The binder covered a surface of strands and loops on RNA 2',3'-cyclic phosphodiesterase from Archaeoglobus fulgidus, where lysines and arginines lay among small hydrophobic patches. All structures and binding effects described here were computed, and none was measured.

Target sequence: MRLFVAVDVDDSIREKVKPILKELSGVSGVKAVEPENLHITLLFLGEVGEEKLARIEERLSEVTFQPFKISFEGVGAFPNPGSPRVVWIGVKEEGELTRLANSVYEKLKKLGFRRDKDFKAHLTVGRVKRKNPEVADIVRKYSSESFGEMEVRDFRLKQSILTPKGPIYKDLRVFE

Starting minibinder, 63 residues in four helices: GITEEEWDEKRAELLAALRRLGVTDEEEVEDFIFEMPDEFMNFIENGDLDNVISAFERWRAAK

Folding the sequences together gives this model.
């Protein structure tokens, strides 16, 4: 199973992001993220045997947090807007999302899951196959745009399932 | 985040590893990175070559 831990966006954020998704989908060499697939990854687990699922769920159930707000501001690209591969929306927070991601990591670390880089939140909105100056123009256009805020009330264990049209995501369990 | 140098180094590492396994079509590897960027970004972040090769093989089989 290909697993990851994530926070989904709420309907308000999804609606505010749809215009940039539509704009990206009109650019040659760019594939926009489907609105239903919008999420913030907290920890990538990779290939996981089904025998480990119960232990992962048990450890994740030990994570505690109080609901908190995050906001979505600005657009950028990895590695950079001049050589874009992934287009993202920035996530602003006061450390609560980072603490949640770190708590998830500390619980799963003992099961052998690794993270070499510090957590940095982002919302992926598009993928780029080949260089297109329109991507840099879109990033510049939205560099300071606000896409609103939401309350984080849960996180999810998700499975990535490959289909002929790409990955789909299934919620295995929700944690509050 | 992820720098262009980090991206290019890990791309080259993946290409070299897949060539040793008989994968010679670089465009196929680019298509994998394009369609599965989270798998490739995880490889950049964690360096787990066996995991990203497994992801590539599953992706190729699903096509």
């Amino acid at each position: 199973m290909r697993l990851f831990v994530a926070v989904d966006v709420d309907d308000s954020i999804r609606e505010k992001v749809k215009p940039i998704l539509k704009e990206l989908s009109g650019v040659s060499g760019v594939k926009a993220v489907e609105p239903e697939n919008l999420h913030i990854t907290l920890l990538f687990l990779g290939e996981v045997g089904e025998e480990k699922l119960a232990r992962i769920e048990e450890r994740l159930s030990e994570v505690t947090f109080q609901p908190f707000k995050i906001s979505f501001e600005g657009v950028g690209a990895f590695p950079n807007p001049g050589s874009p591969r992934v287009v993202w929306i920035g996530v602003k927070e006061e450390g609560e999302l980072t603490r949640l991601a770190n708590s998830v990591y500390e619980k799963l670390k003992k099961l052998g899951f690794r993270r070499d880089k510090d957590f940095k939140a982002h919302l992926t909105v598009g993928r780029v196959k080949r260089k297109n100056p329109e991507v840099a123009d879109i990033v510049r256009k939205y560099s300071s745009e606000s896409f609103g805020e939401m309350e984080v009330r849960d996180f999810r264990l998700k499975q990535s399932i490959l289909t002929p049209k790409g990955p789909i995501y299934k919620d295995l369990r929700v944690f509050e | 985040g992820i720098t262009e140098e980090e991206w290019d180094e890990k791309r080259a590492e993946l290409l070299a590893a897949l060539r040793r396994l008989g994968v010679t079509d670089e465009e196929e590897v680019e298509d994998f990175i394009f369609e599965m960027p989270d798998e490739f970004m995880n490889f950049i972040e964690n360096g787990d070559l066996d995991n990203v090769i497994s992801a590539f093989e599953r992706w190729r089989a699903a096509k």

Each variant was made from the parent, the best design so far, and compared with it. Substitutions always refer to the binder, and their contact partners to the target.

The first variant was R11W+F34M+N42Y+S54Q. Binder R11 sat near the like-charged target R85, F34 lay against K31 and R127 through K129, N42 touched F44, and S54 grazed R2. Predicted affinity fell. M34 and Y42 kept the old partners and added V30 and G46 respectively, Q54 reached E47, and W11 found no stable partner. Losing the ring at 34 may have cost something, but it was not tested alone.

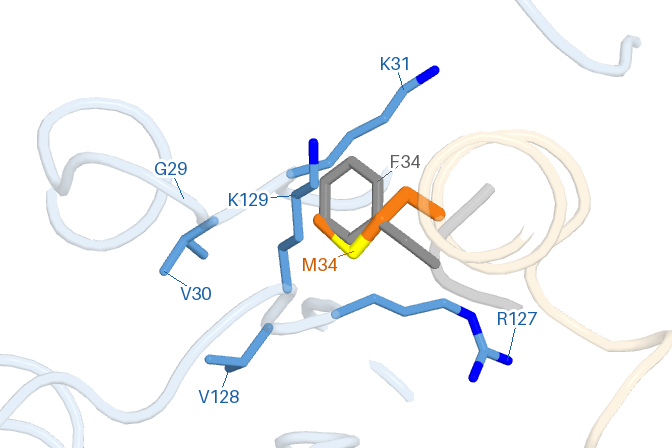
F34M with target K31 and R127 through K129; close-ups show the old side chain in gray, the new in orange and target residues in blue. These views use one predicted model apiece and draw its polar contacts as dashes; the text counts only contacts that most of the models share.

In I2W+D38L+N42F+W59L, N42 had rested on target F44, while I2 had only brushed F78 and P79, D38 brushed H39 and Y169, and W59 brushed L162. The modelled interface deteriorated sharply. All the new side chains found packing, including W2 on F78 and L38 on F44, but the binder shifted and its W7 left target P79. Local hydrophobic gains may have disturbed the overall fit.

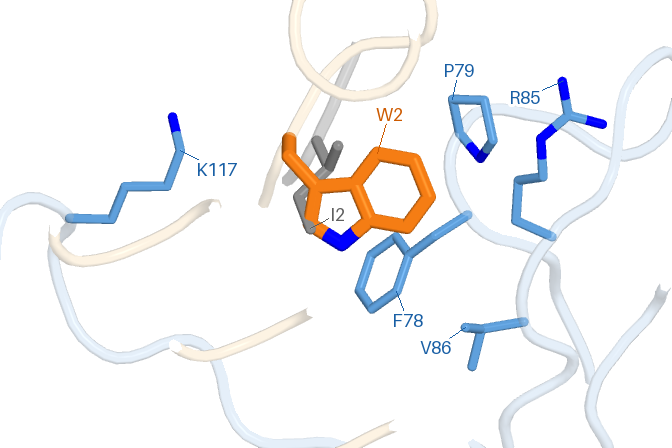
I2W with target F78, P79 and R85.

Next came E35N+N51D+R58Q. Binder E35 had grazed target R127 and P167, N51 hydrogen-bonded to R2 and the E47 backbone, and R58 formed a salt bridge with E47. This variant outperformed the start in silico and became the parent. N35 bonded to the P164 backbone, D51 formed a salt bridge with R2, and Q58 hydrogen-bonded to E47. An acid facing arginine was a plausible gain, although the credit could not be divided.

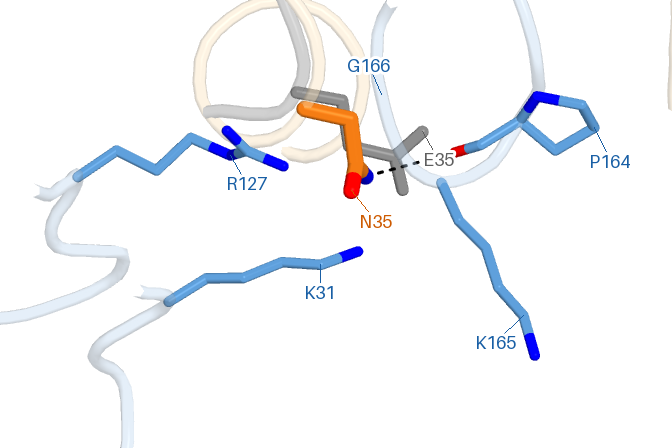
E35N with target R127, P164 and K165.

F34Y+D51Q altered the ring lying on target K31 and R127 through K129, along with the acid paired with R2. The predicted effect was negative. Y34 added a hydrogen bond to the K31 backbone, while Q51 held R2 through a hydrogen bond in place of the salt bridge. This fitted a preference for charge at 51, though the tyrosine could also have contributed.

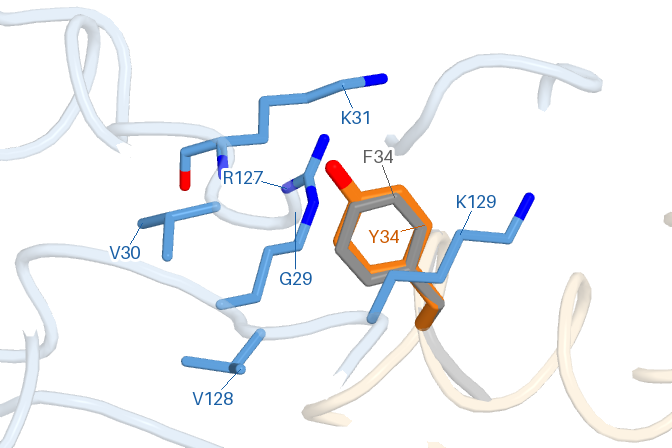
F34Y with target K31, R127 and K129.

N35E+W59T replaced an asparagine touching target P164 and K165, and a tryptophan that now lay on P164 and bonded to the T163 and P164 backbone. Predicted affinity rose slightly, and both substitutions were carried forward. T59 made little contact, but E35, unlike in the starting design, formed salt bridges with K31 and R127 and bonded to the G166 backbone. These may have offset the lost ring.

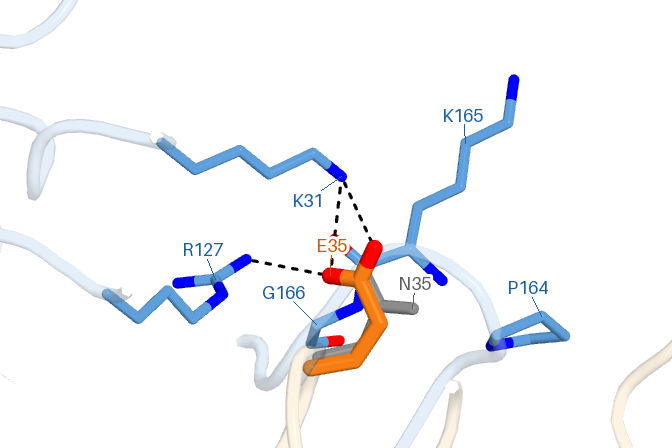
N35E with target K31, R127 and G166.

M36H+E39D+E45L+T59W followed. Binder M36 lay along the target's L162 to P167 segment, E39 paired with R2 and touched F44 and L162, E45 leaned on K117, and T59 skimmed L162 through P164. The modelled interface improved slightly, making this the parent. H36 added a hydrogen bond to the T163 backbone, which methionine's side chain could not donate. D39 kept the R2 salt bridge, L45 stayed on K117, and W59 regained P164. A closer fit around T163 and P164 may have helped, but no substitution was isolated.

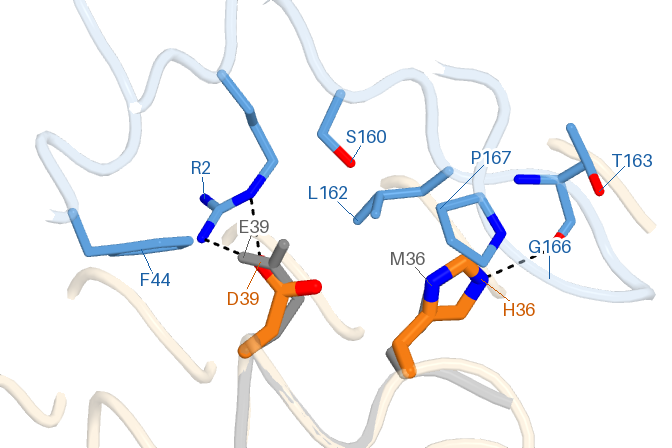
M36H+E39D with target R2, F44, L162 and T163.

Before E35H+P37V+D39E+L45D, binder E35 paired with target K31 and R127, P37 sat on V86 and R127, D39 paired with R2, and L45 touched K117. The set was predicted to be tolerated, with no clear gain, so the parent stayed. H35 retained only K165, V37 and E39 kept their partners, and D45 made backbone hydrogen bonds with D116 and K117. The salt bridges at 35 were apparently dispensable, or compensated elsewhere.

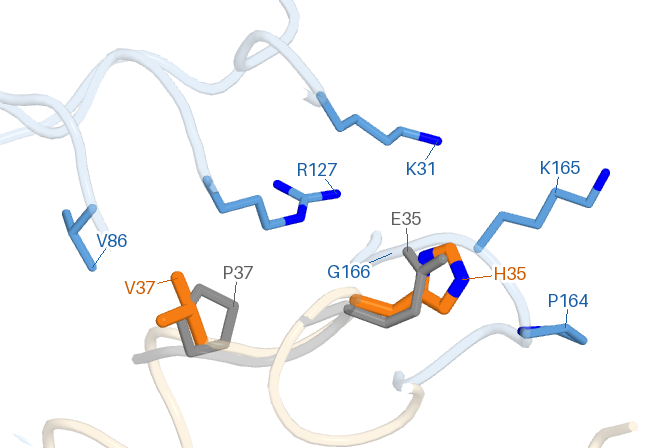
E35H+P37V with target K31, V86 and R127.

W7Y+E35R+P37I changed the tryptophan on target P79 and R85, the glutamate pairing with K31 and R127, and the proline on V86 and R127. It underperformed in silico. Y7 and I37 preserved their packing, and Y7 added a hydrogen bond to R85. R35 touched only K165, and binder D31 lost its salt bridge with target K129. A positive side chain probably suited this basic patch poorly.

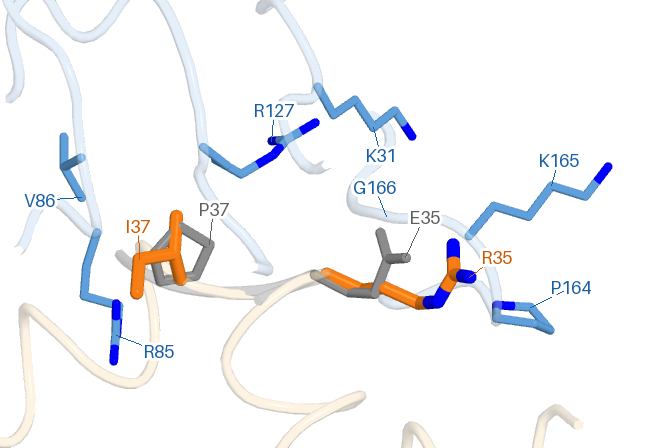
E35R+P37I with target K31, V86, R127 and K165.

For N42W+Q58Y+W59I, the outgoing residues had respectively touched target F44, hydrogen-bonded to E47, and held P164 by packing and a backbone bond. Predicted affinity fell steeply. W42 spread across F44 through G46, while Y58 and I59 moved onto L162 and gave up the hydrogen bonds. Binder E4 and W7 also lost contacts with the target loop from P79 to S83, suggesting that the new packing unsettled other parts of the interface.

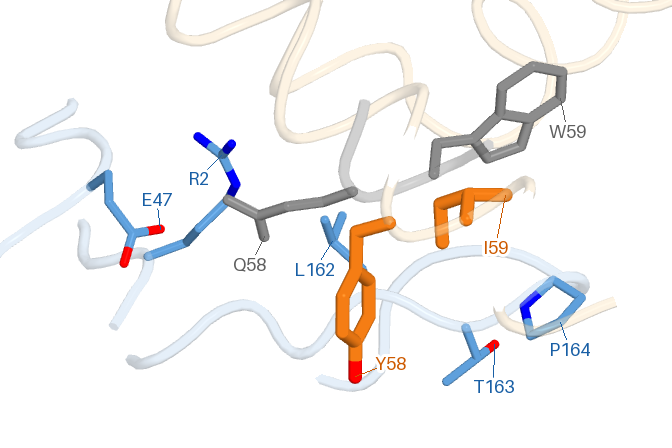
Q58Y+W59I with target E47, L162 and P164.

E4M+F34Y+A62L involved a glutamate that touched target P79 and hydrogen-bonded to N80 and S83, the phenylalanine on R127 through K129, and an alanine against P164. The predicted effect was slightly negative. M4 kept only P79, Y34 reproduced the phenylalanine's contacts, and L62 extended to L162 and T163. The hydrogen bonds lost at 4 offered the simplest explanation, though both variants containing Y34 trailed their parents.

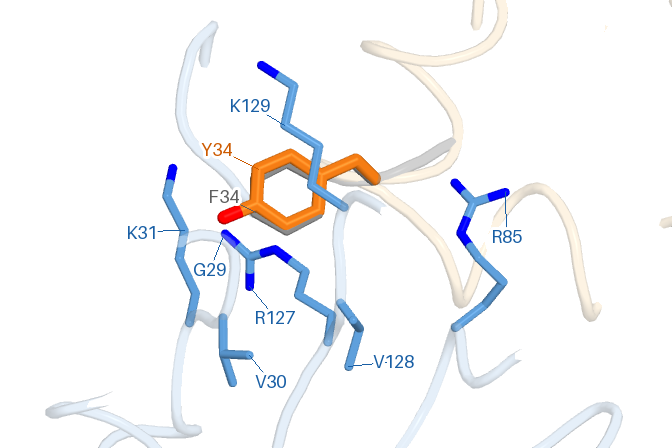
F34Y with target G29, K31 and R127 through K129.

F34E+A62Y exchanged the ring covering target G29, K31 and R127 through K129, and again the alanine on P164. The pair was predicted to be strongly damaging. E34 kept a backbone bond to R127 but packed only against K129, and neighbouring binder E35 lost its R127 salt bridge. Y62 gained a bond to the L162 backbone. Despite its basic surroundings, position 34 seemed to need nonpolar bulk more than negative charge.

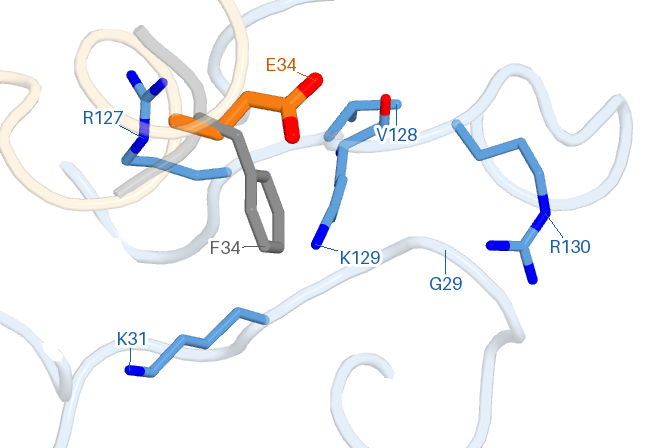
F34E with target K31, R127 and K129.

E27F+E30Q changed two glutamates in the second helix, neither in lasting contact with the target in this parent. Predicted affinity was essentially unchanged, and the parent was retained. F27 found no partner and Q30 only grazed target K129, consistent with both positions being peripheral.

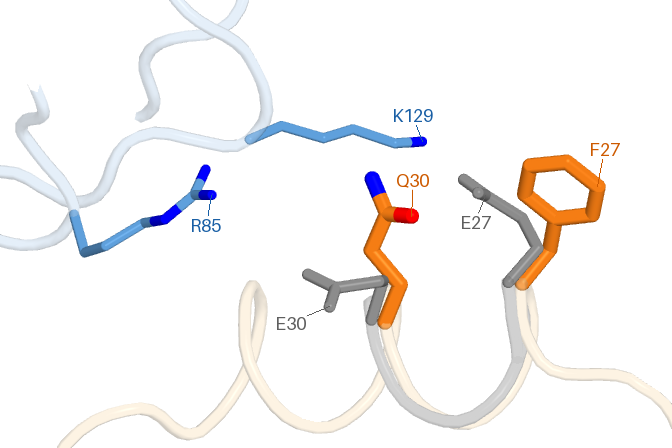
E27F+E30Q with target R85 and K129.

In E35M+E57R, one glutamate had engaged target K31, R127 and P164 through G166, while the other had no stable partner. The modelled interface deteriorated. M35 touched only K165, and R57 remained unengaged. Because the tolerated H35 had lost the same interactions, contacts alone did not explain this result. Making the binder less negative against a basic surface may have mattered.

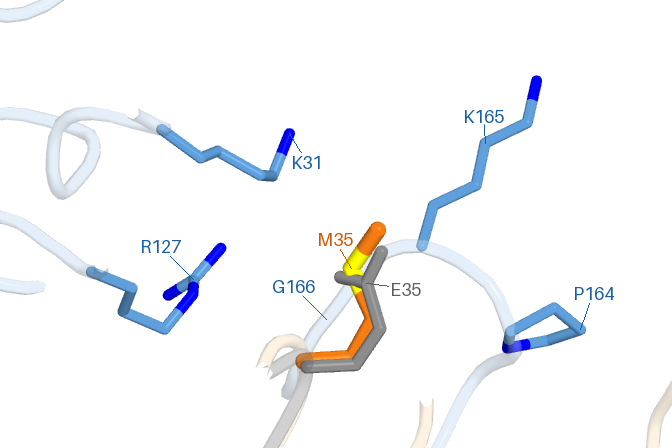
E35M with target K31, R127 and K165.

F34G+E35L+W59I replaced the ring on target R127 through K129, the acid paired with K31 and R127, and the tryptophan on P164. This variant underperformed in silico by a wide margin. G34, lacking a side chain, scarcely reached the target, L35 lay against K129 and K165, and I59 settled on L162 and T163. Lost aromatic packing was a likely cause, in line with the variant containing F34E.

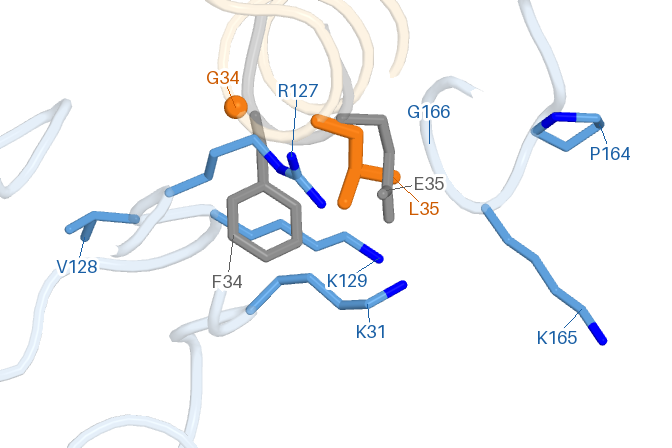
F34G+E35L with target K31, R127, K129 and K165.

E35N+P37V revisited the glutamate pairing with target K31 and R127 and the proline on V86 and R127. The predicted effect was about neutral, and neither substitution was kept. N35 touched only K165, while V37 matched the proline's contacts. This again suggested that some uncharged polar residues could serve at 35.

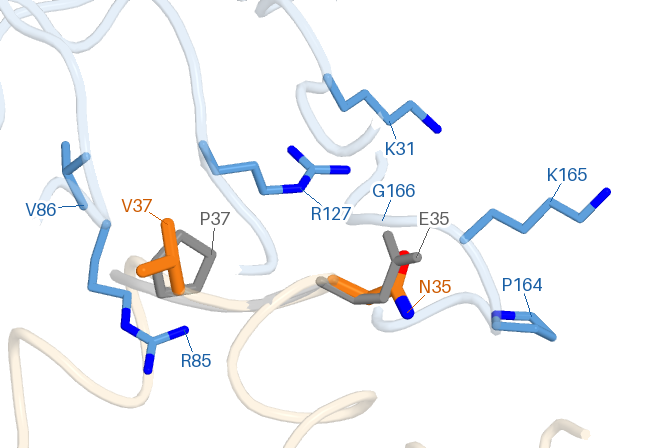
E35N+P37V with target V86, R127 and K165.

The best design overall came from the sixth variant and far outperformed the start in silico, with a confidently predicted interface. Since positions 35 and 59 had reverted, its net substitutions were M36H+E39D+E45L+N51D+R58Q.

Final sequence: GITEEEWDEKRAELLAALRRLGVTDEEEVEDFIFEHPDDFMNFILNGDLDDVISAFEQWRAAK

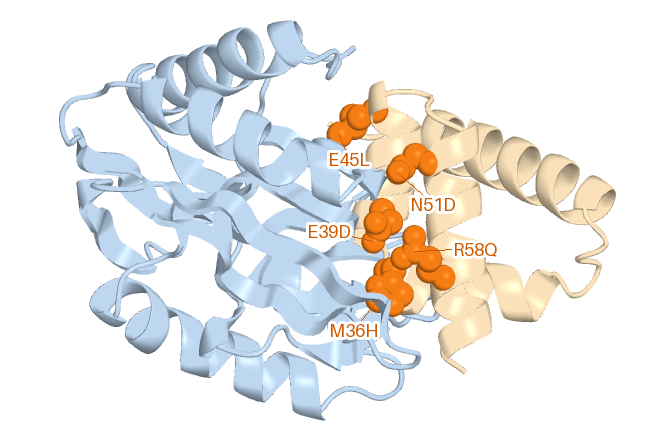
The final complex, with the target in pale blue, the binder in pale orange and side chains differing from the start as orange spheres.

Taken together, the predictions favored a binder with phenylalanine at 34 against target K31 and R127 through K129, and acids at 39 and 51 facing target R2. Histidine at 36 and tryptophan at 59 suited the target's L162 to P167 segment, although threonine at 59 was also accommodated. Position 35 accepted glutamate, asparagine or histidine, and 37 accepted proline or valine. In the model, binder E4 and W7 held the region around target P79, D31 paired with target K129, M41 covered target F78 and V86, and Q58 hydrogen-bonded to target E47.

The predictions disfavored variants that replaced F34, especially with glycine or glutamate, as well as those with arginine, methionine or leucine at 35, an aromatic residue at 42, or leucine or isoleucine at 59. Because substitutions always came in groups, each of these preferences remained an inference.